# An antibody Fv against dihydrofolate reductase

The surface covered by this antibody Fv was a cleft in dihydrofolate reductase from Bacillota, together with its rim. Strands formed the floor, while helices and loops supplied walls rich in nonpolar side chains and an edge dotted with charged ones. Every structure here was predicted, and every statement about binding was inferred from those models without any measurement.

Target sequence: MLSLMVAVAENNVIGKDNKLIWHIPNDLKYFKSVTSGHKILMGRKTFQSLPGILPGRPHLVLTRDRSFNVEDERVTVLHGMEEVMPYVDSEEEIFVVGGAEIYKTLLPYCKKAYITRINESFEGDAFFPHFDESMWITDSITEGIVDEKNKYPHSFYVYTRK

Starting Fv: VH: QVQLVQSGAEVKKPGASVKVSCKAFGYTFTNMDIHWVRQAPGQGLEWVGWINPKSGETNYAQKFQGRVTMTRDTSISTAYMELSRLRSDDTAVYYCARAISFRYFEGIIVYWGQGTMVTVSS VL: DIQMTQSPSSVSASVGDRVTIACRASQSVGDYLNWYQQRPGKAPQLLIYAASFLQSGVPSRFSGSGSGTDFTLTINSLQPEDFATYYCQQWSETPLTFGGGTKLEIK

Folding the sequences together gives this model.
Amino acid sequence: MLSLMVAVAENNVIGKDNKLIWHIPNDLKYFKSVTSGHKILMGRKTFQSLPGILPGRPHLVLTRDRSFNVEDERVTVLHGMEEVMPYVDSEEEIFVVGGAEIYKTLLPYCKKAYITRINESFEGDAFFPHFDESMWITDSITEGIVDEKNKYPHSFYVYTRK
Amino acid sequence: QVQLVQSGAEVKKPGASVKVSCKAFGYTFTNMDIHWVRQAPGQGLEWVGWINPKSGETNYAQKFQGRVTMTRDTSISTAYMELSRLRSDDTAVYYCARAISFRYFEGIIVYWGQGTMVTVSS
Amino acid sequence: DIQMTQSPSSVSASVGDRVTIACRASQSVGDYLNWYQQRPGKAPQLLIYAASFLQSGVPSRFSGSGSGTDFTLTINSLQPEDFATYYCQQWSETPLTFGGGTKLEIK
């Protein structure tokens, strides 16, 4: 079962110049808590942008590049939707963590979505795909604490597909 | 394999300028910020600033504002730090370092150059 | 600016010992805290990021804990290659700031 995980600005921006353009410590803590002990699925570019293999989280890397290989037992490379489908059909919850193309490709197959909504607009060049809220049940909304370190109003939304 | 290779040691007199280079290998240079960190002999680490290689945007520690200039040449995957009006207390090893650009870990410094010793003496 | 205070400034220990190094931030940094190891004459190397995440290739005898203002680096069963200087560093806001370092020496 795939669950989408993203932080998104009011104007649907998720990044600029291959960077996140906001800093919300509560969102990092949320990511660490929610994904702990679960497989995470990402594109090749996102995998290559990580500091390394994140602890306690087996990595699934989706790429069209058939020459791409990682010699690490914690990493599984997937080359197309045919190889992704066993994970879609699995009872195990697996988190889709980006980037933009992976969100676009996999959103139709996600049964849950964990969306941190940031109530600020930012200039950006990477965007979250169209998310039709009418197709989803809002399970919960948790307001993030705004303070000196978490400067942007934000809320943690959890959705399940209808 | 990610690697940052810096220019060689420099000896300068007070009042001069120094320009240290940092050439990047093993990744797309424009995808990640380059930070500069210095370490005076026998002392701790001090952050100088960063540059975004794609946009050219910079952020300098207040202590260095007005004396430091960070630039890059994307055609040769090289970042530069120039420090002007050098003083003896600018004697340090200067490191370039690459931050990562994953949304939850944006700005973590992971990969370091070998360092460039800059000696300022009369 | 967020000031980072490390303690102790130096530790004398033997191979096989457990060592704990503390780092305190002058204000909350959430989980935006890294630990670096620096061997003599070498550049720093990332050990722990985001307070508790072990960098790839770092031995499991290293661990990080804490959140907010108080953080700990623990080294279980010291090895000869662990005798180095350790720095904490916050990345919650610019300027990025480092602790003063903890020198770990052989007893």

Residues are numbered sequentially along each chain, not by an antibody convention. Each trial was compared with the template, meaning the best design up to that point.

## Trial 1: heavy-chain F105V

Heavy-chain Phe105, in CDR-H3, rested against Leu28, Phe31 and Leu54 of the target. Its mutation to valine was predicted to weaken binding greatly, and the template was retained. No reliable pose emerged for the variant. Valine is nonpolar but short, and probably could not span the patch that the ring had covered.

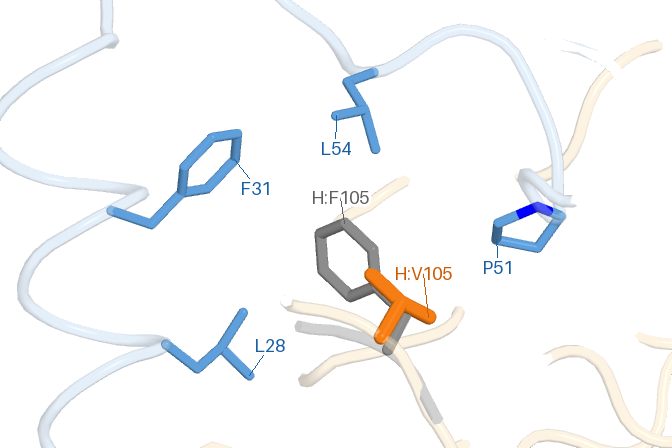
Heavy-chain F105V beside target Leu28, Phe31, Pro51 and Leu54, with the old side chain gray, the new one orange and target residues blue. Throughout, dashed lines are the polar contacts of just the one model drawn; a bond that most other predictions lack is treated as absent in the text.

## Trial 2: light-chain L54Y

Tyrosine replaced light-chain Leu54, a CDR-L2 residue that only grazed the target's Ile53 and Pro55. The variant was a far poorer predicted binder and could not be placed with confidence. Such faint original contacts did not explain the loss, although the leucine may have supported the shape of its own loop.

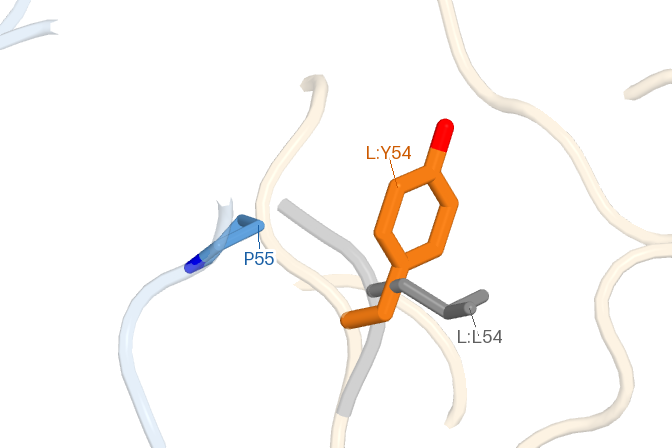
Light-chain L54Y near target Pro55.

## Trial 3: heavy-chain M32L

In CDR-H1, heavy-chain Met32 lay against target Ser49. Exchanging it for leucine was predicted to weaken binding, so methionine stayed. The variant's pose was uncertain, but a branched side chain may have fitted less readily than the slender, flexible methionine.

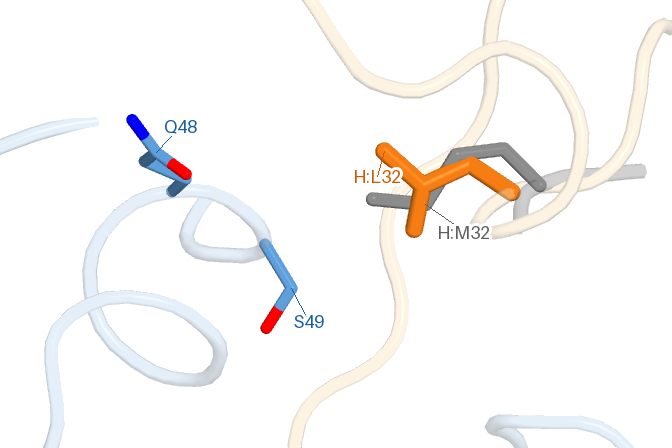
Heavy-chain M32L with target Gln48 and Ser49.

## Trial 4: light-chain F53R

This mutation put arginine in place of light-chain Phe53, whose ring reached from CDR-L2 to target Lys32, Leu54, Pro55 and Arg57. The result was a much poorer predicted binder, with no dependable model of the complex. Arginine plausibly gave up nonpolar packing while bringing a positive charge close to two others.

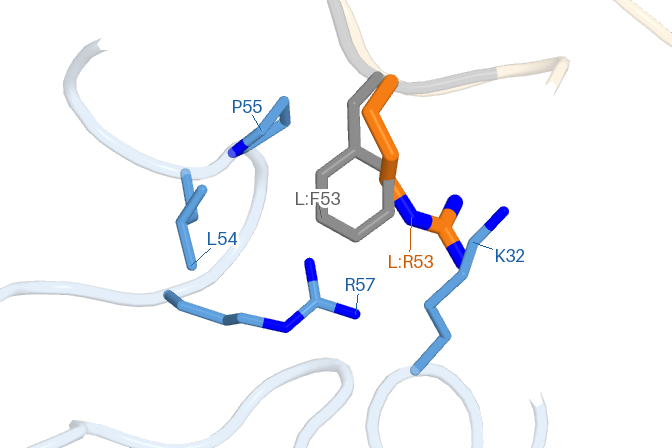
Light-chain F53R, laid onto the template's pose, with target Lys32, Leu54, Pro55 and Arg57.

## Trial 5: light-chain S92L

Light-chain Ser92 in CDR-L3, hydrogen-bonded through its backbone to target His23, was changed to leucine. The mutation was predicted to strengthen binding greatly, and the variant became the template.

Leucine kept the backbone bond and added packing against target Pro25 and Lys149. Elsewhere, heavy-chain Ile100 gained contact with target Ser49, and heavy-chain Lys54 lost its salt bridge to target Asp17. The benefit probably came from covering the proline ring and the lysine's hydrocarbon stem at no cost to the existing bond.

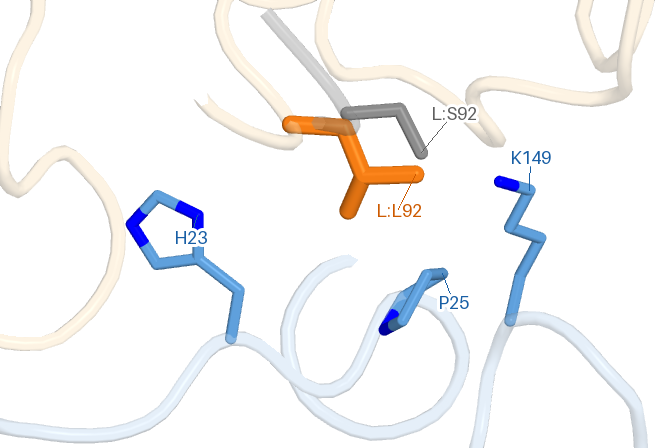
Light-chain S92L with target His23, Pro25 and Lys149.

## Trial 6: light-chain S56F

Light-chain Ser56, in CDR-L2, formed a hydrogen bond to the backbone of target Ile53. Phenylalanine at this position made a poorer predicted binder and was not kept. The ring lay against the same isoleucine, but that packing apparently did not repay the lost hydrogen bond.

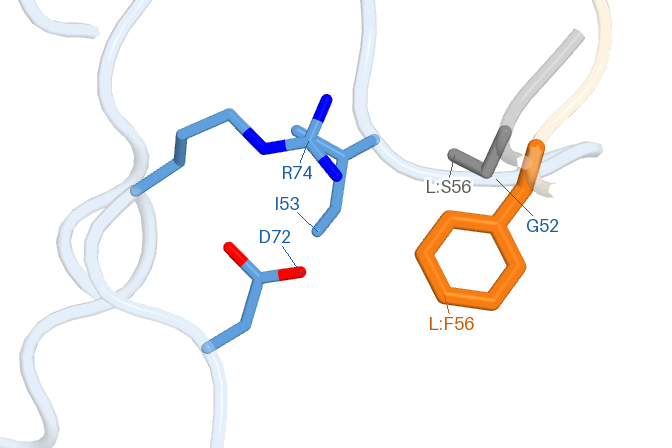
Light-chain S56F with target Gly52, Ile53, Asp72 and Arg74.

## Trial 7: light-chain S56Y

The same light-chain serine, with its bond to the target's Ile53 backbone, was next replaced by tyrosine. This was predicted to weaken binding, and serine remained.

Tyrosine touched target Ile53 and Arg74. Light-chain Tyr32 gained packing and a hydrogen bond at target Ile24, and light-chain Glu93 paired with target Lys151, while heavy-chain Ile100 left target Ser49. Both aromatic replacements had given up the serine's hydrogen bond, suggesting that a small polar group suited this site better than a broad ring.

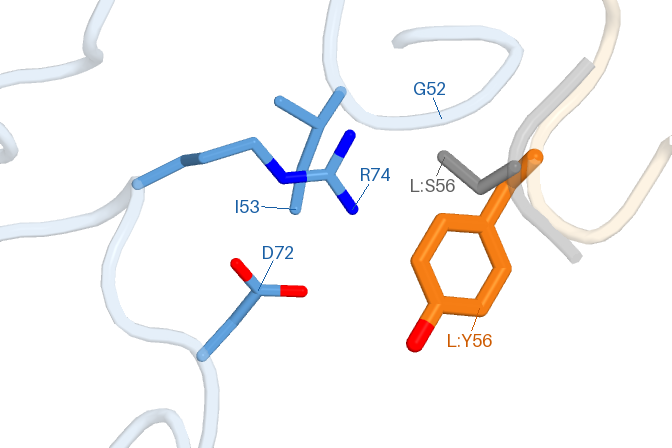
Light-chain S56Y with target Gly52, Ile53, Asp72 and Arg74.

## Trial 8: light-chain Q27W

Tryptophan was substituted for light-chain Gln27 of CDR-L1, which lay along target Lys149 and hydrogen-bonded to it. Predicted binding was essentially unchanged, and the template stood. The indole covered target Glu148 and Lys149, while light-chain Asp31 and Tyr32 picked up contacts with target Leu28 and Ile24, respectively. The added packing may simply have balanced the missing bond.

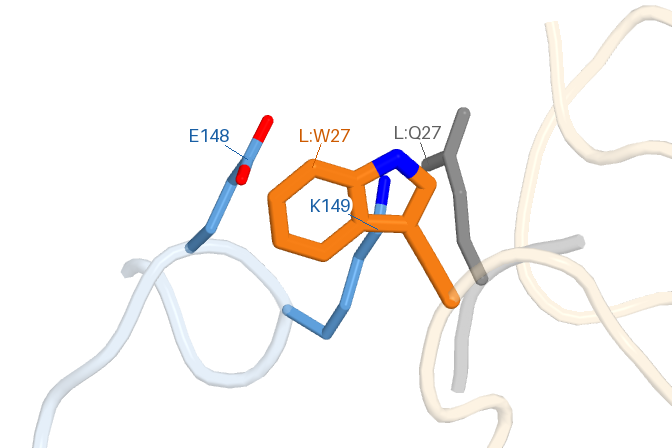
Light-chain Q27W beside target Glu148 and Lys149.

## Trial 9: heavy-chain F105Y

In the current template, heavy-chain Phe105 sat among target Leu28, Phe31, Pro51 and Leu54. Mutation to tyrosine, which adds a hydroxyl, gave a far poorer predicted binder without a trustworthy pose. The hydroxyl may have lacked either room or a polar partner. Together with the valine result, this suggested a site closely matched to phenylalanine in size and polarity.

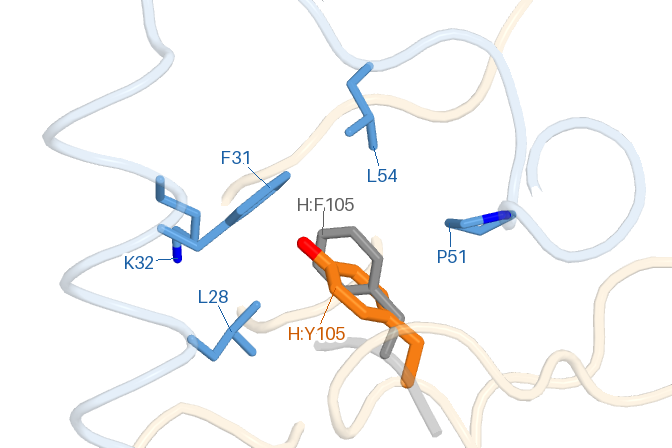
Heavy-chain F105Y with target Leu28, Phe31, Lys32, Pro51 and Leu54.

## Trial 10: light-chain S52D

Light-chain Ser52 of CDR-L2, which hydrogen-bonded to target Lys32, was mutated to aspartate. The variant was a better predicted binder and took over as the template, carrying light-chain S92L + S52D.

Aspartate formed a salt bridge with that lysine, and light-chain Tyr32 gained packing against target Ile24 and a hydrogen bond to its backbone. Giving a positive group a charged partner in place of a neutral one was the likely source of the gain.

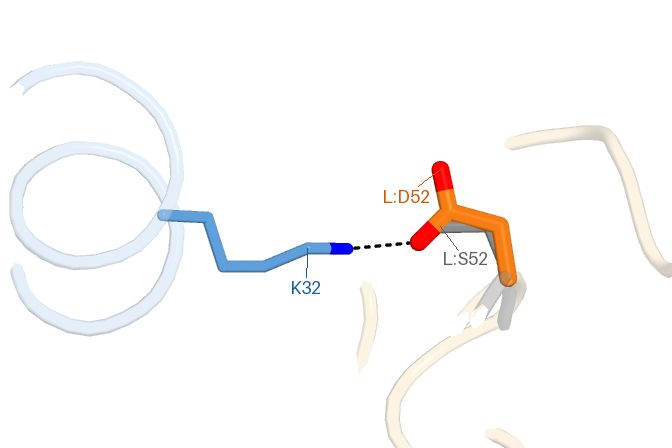
Light-chain S52D beside target Lys32.

## Trial 11: heavy-chain F102Y

Heavy-chain Phe102 extended from CDR-H3 to target Thr46, Leu50 and Val97. Tyrosine here left predicted binding about level and was not adopted. It contacted target Thr46, Ser49 and Leu50 and hydrogen-bonded to the target's Val97 backbone, while heavy-chain Asp33 lost packing against target Lys19. Having a partner may have just offset the cost of taking the hydroxyl out of water.

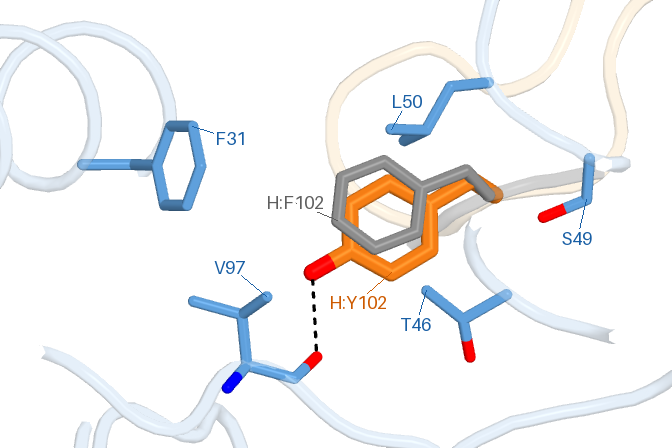
Heavy-chain F102Y with target Phe31, Thr46, Ser49, Leu50 and Val97.

## Trial 12: heavy-chain S55K

Lysine replaced heavy-chain Ser55, a CDR-H2 residue in marginal contact with target Asp17. The variant was neither a better nor a poorer predicted binder, so the template was kept. Lysine made a salt bridge to that aspartate, but heavy-chain Asp33 lost packing against target Lys19, and light-chain Asp31 lost a salt bridge to target Lys29. These changes may have cancelled out.

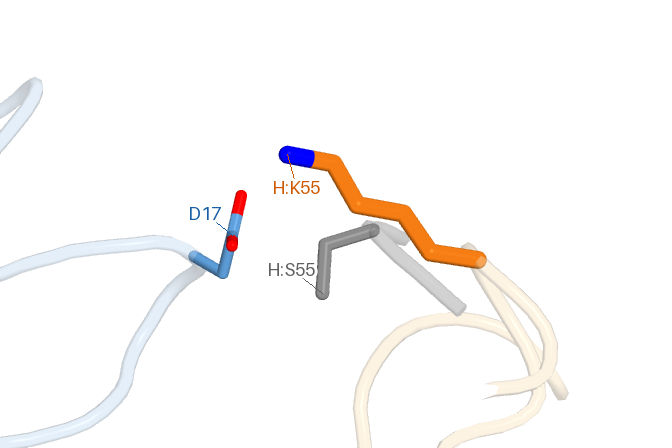
Heavy-chain S55K beside target Asp17.

## Trial 13: heavy-chain T30I

Heavy-chain Thr30 in CDR-H1 only brushed target Asn18. Changing it to isoleucine made no appreciable difference to predicted binding, and threonine stayed. The new residue's contact was just as faint, so this side chain probably lay too far out to matter much.

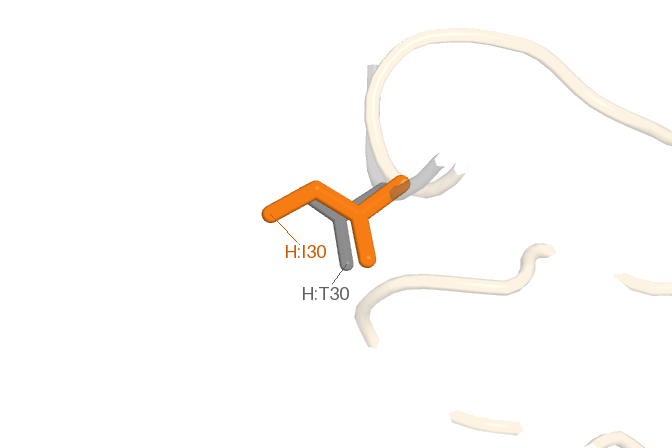
Heavy-chain T30I, with no target residue near enough to be drawn.

## Trial 14: light-chain D31E

Light-chain Asp31 of CDR-L1 leaned on target Lys29 and formed salt bridges with both it and target Lys32. Lengthening it to glutamate gave a comparable predicted binder, which was not carried forward. Glutamate packed and paired with target Lys32 alone, and light-chain Ser67 lost its hydrogen bond to target Lys29. Either acid seemed able to serve this basic patch.

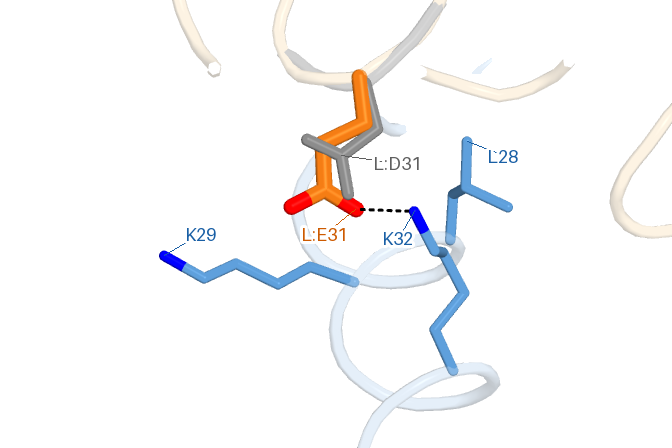
Light-chain D31E with target Leu28, Lys29 and Lys32.

## Trial 15: heavy-chain I100S

Heavy-chain Ile100, a CDR-H3 residue lying against target Ser49, Leu50 and Pro51, was changed to serine. This was predicted to strengthen binding, and the mutation joined the template.

Serine still touched target Pro51 and made a hydrogen bond to the backbone of target Ser49. Heavy-chain Ser101 and Phe102 also bonded to that residue, backbone to backbone, and heavy-chain Ser55 settled against target Asp17. In exchange, heavy-chain Ser101 and Glu106 lost their bonds to the target backbone at Asn18 and Leu20, respectively. The smaller side chain probably let the loop approach one wall of the cleft closely enough for the main chains to pair.

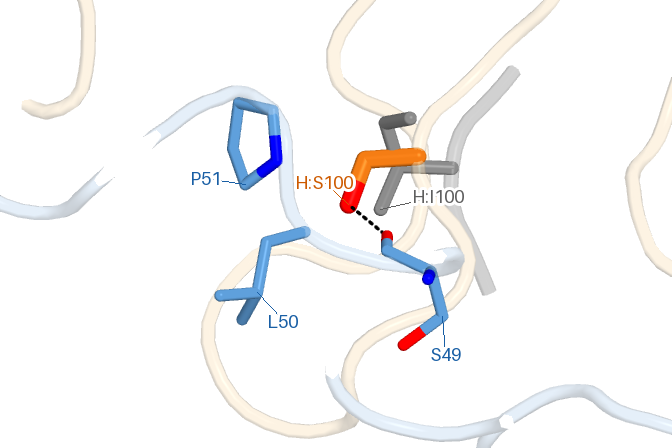
Heavy-chain I100S with target Ser49, Leu50 and Pro51.

## Trial 16: light-chain E93R

Light-chain Glu93 in CDR-L3 formed a salt bridge with target Lys149. Reversing its charge with arginine left predicted binding much as it was, and the template was unchanged.

Arginine hydrogen-bonded to the backbone of target Glu148. Target Lys149 gained contact with light-chain Ser28 but lost its bond to light-chain Gln27, and heavy-chain Glu106 lost a salt bridge to target Lys19. This part of the rim appeared flexible enough to accept different polar partners.

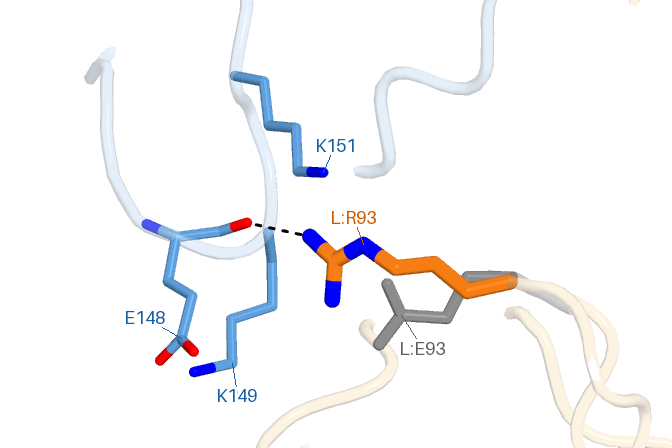
Light-chain E93R with target Glu148, Lys149 and Lys151.

## The final design

The best design of the series combined light-chain S52D + S92L with heavy-chain I100S. It was a far better predicted binder than the starting Fv, and its interface was modelled with confidence.

Final Fv: VH: QVQLVQSGAEVKKPGASVKVSCKAFGYTFTNMDIHWVRQAPGQGLEWVGWINPKSGETNYAQKFQGRVTMTRDTSISTAYMELSRLRSDDTAVYYCARASSFRYFEGIIVYWGQGTMVTVSS VL: DIQMTQSPSSVSASVGDRVTIACRASQSVGDYLNWYQQRPGKAPQLLIYAADFLQSGVPSRFSGSGSGTDFTLTINSLQPEDFATYYCQQWLETPLTFGGGTKLEIK

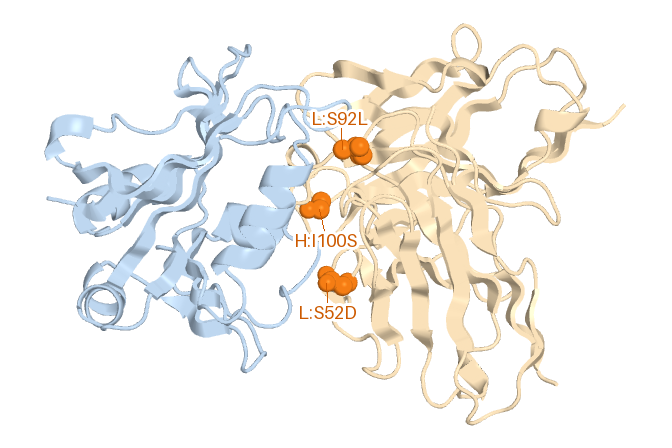
The whole final complex, with the target pale blue, the binder pale orange and the side chains that differ from the start as orange spheres.

## What the target wanted from a binder

Within the cleft, the predictions favored aromatic side chains on CDR-H3. Heavy-chain position 105 preferred phenylalanine against target Leu28, Phe31, Pro51 and Leu54, whereas heavy-chain position 102 also accepted tyrosine, whose hydroxyl found a partner. At heavy-chain position 100 they favored a small, polar serine, with the loop hydrogen-bonded to target Ser49. Heavy-chain Arg103, Tyr104 and Glu106 and light-chain Tyr32 also lined the modelled interface, but were never varied.

Around the rim, the predictions favored light-chain Leu92 against target Pro25 and Lys149, an acid at light-chain position 52 facing target Lys32, the ring of light-chain Phe53 beside target Pro55, and light-chain Ser56 bonded to the target's backbone. The mutations tried at light-chain positions 27, 31 and 93 and heavy-chain positions 30 and 55 made little difference, even when a new salt bridge formed.

The predictions argued against shrinking heavy-chain Phe105 or adding a hydroxyl to it, placing arginine at light-chain position 53, and putting aromatic rings at light-chain position 56. They also favored retaining heavy-chain Met32 and light-chain Leu54, whose modest contacts with the target gave little warning of their sensitivity to mutation.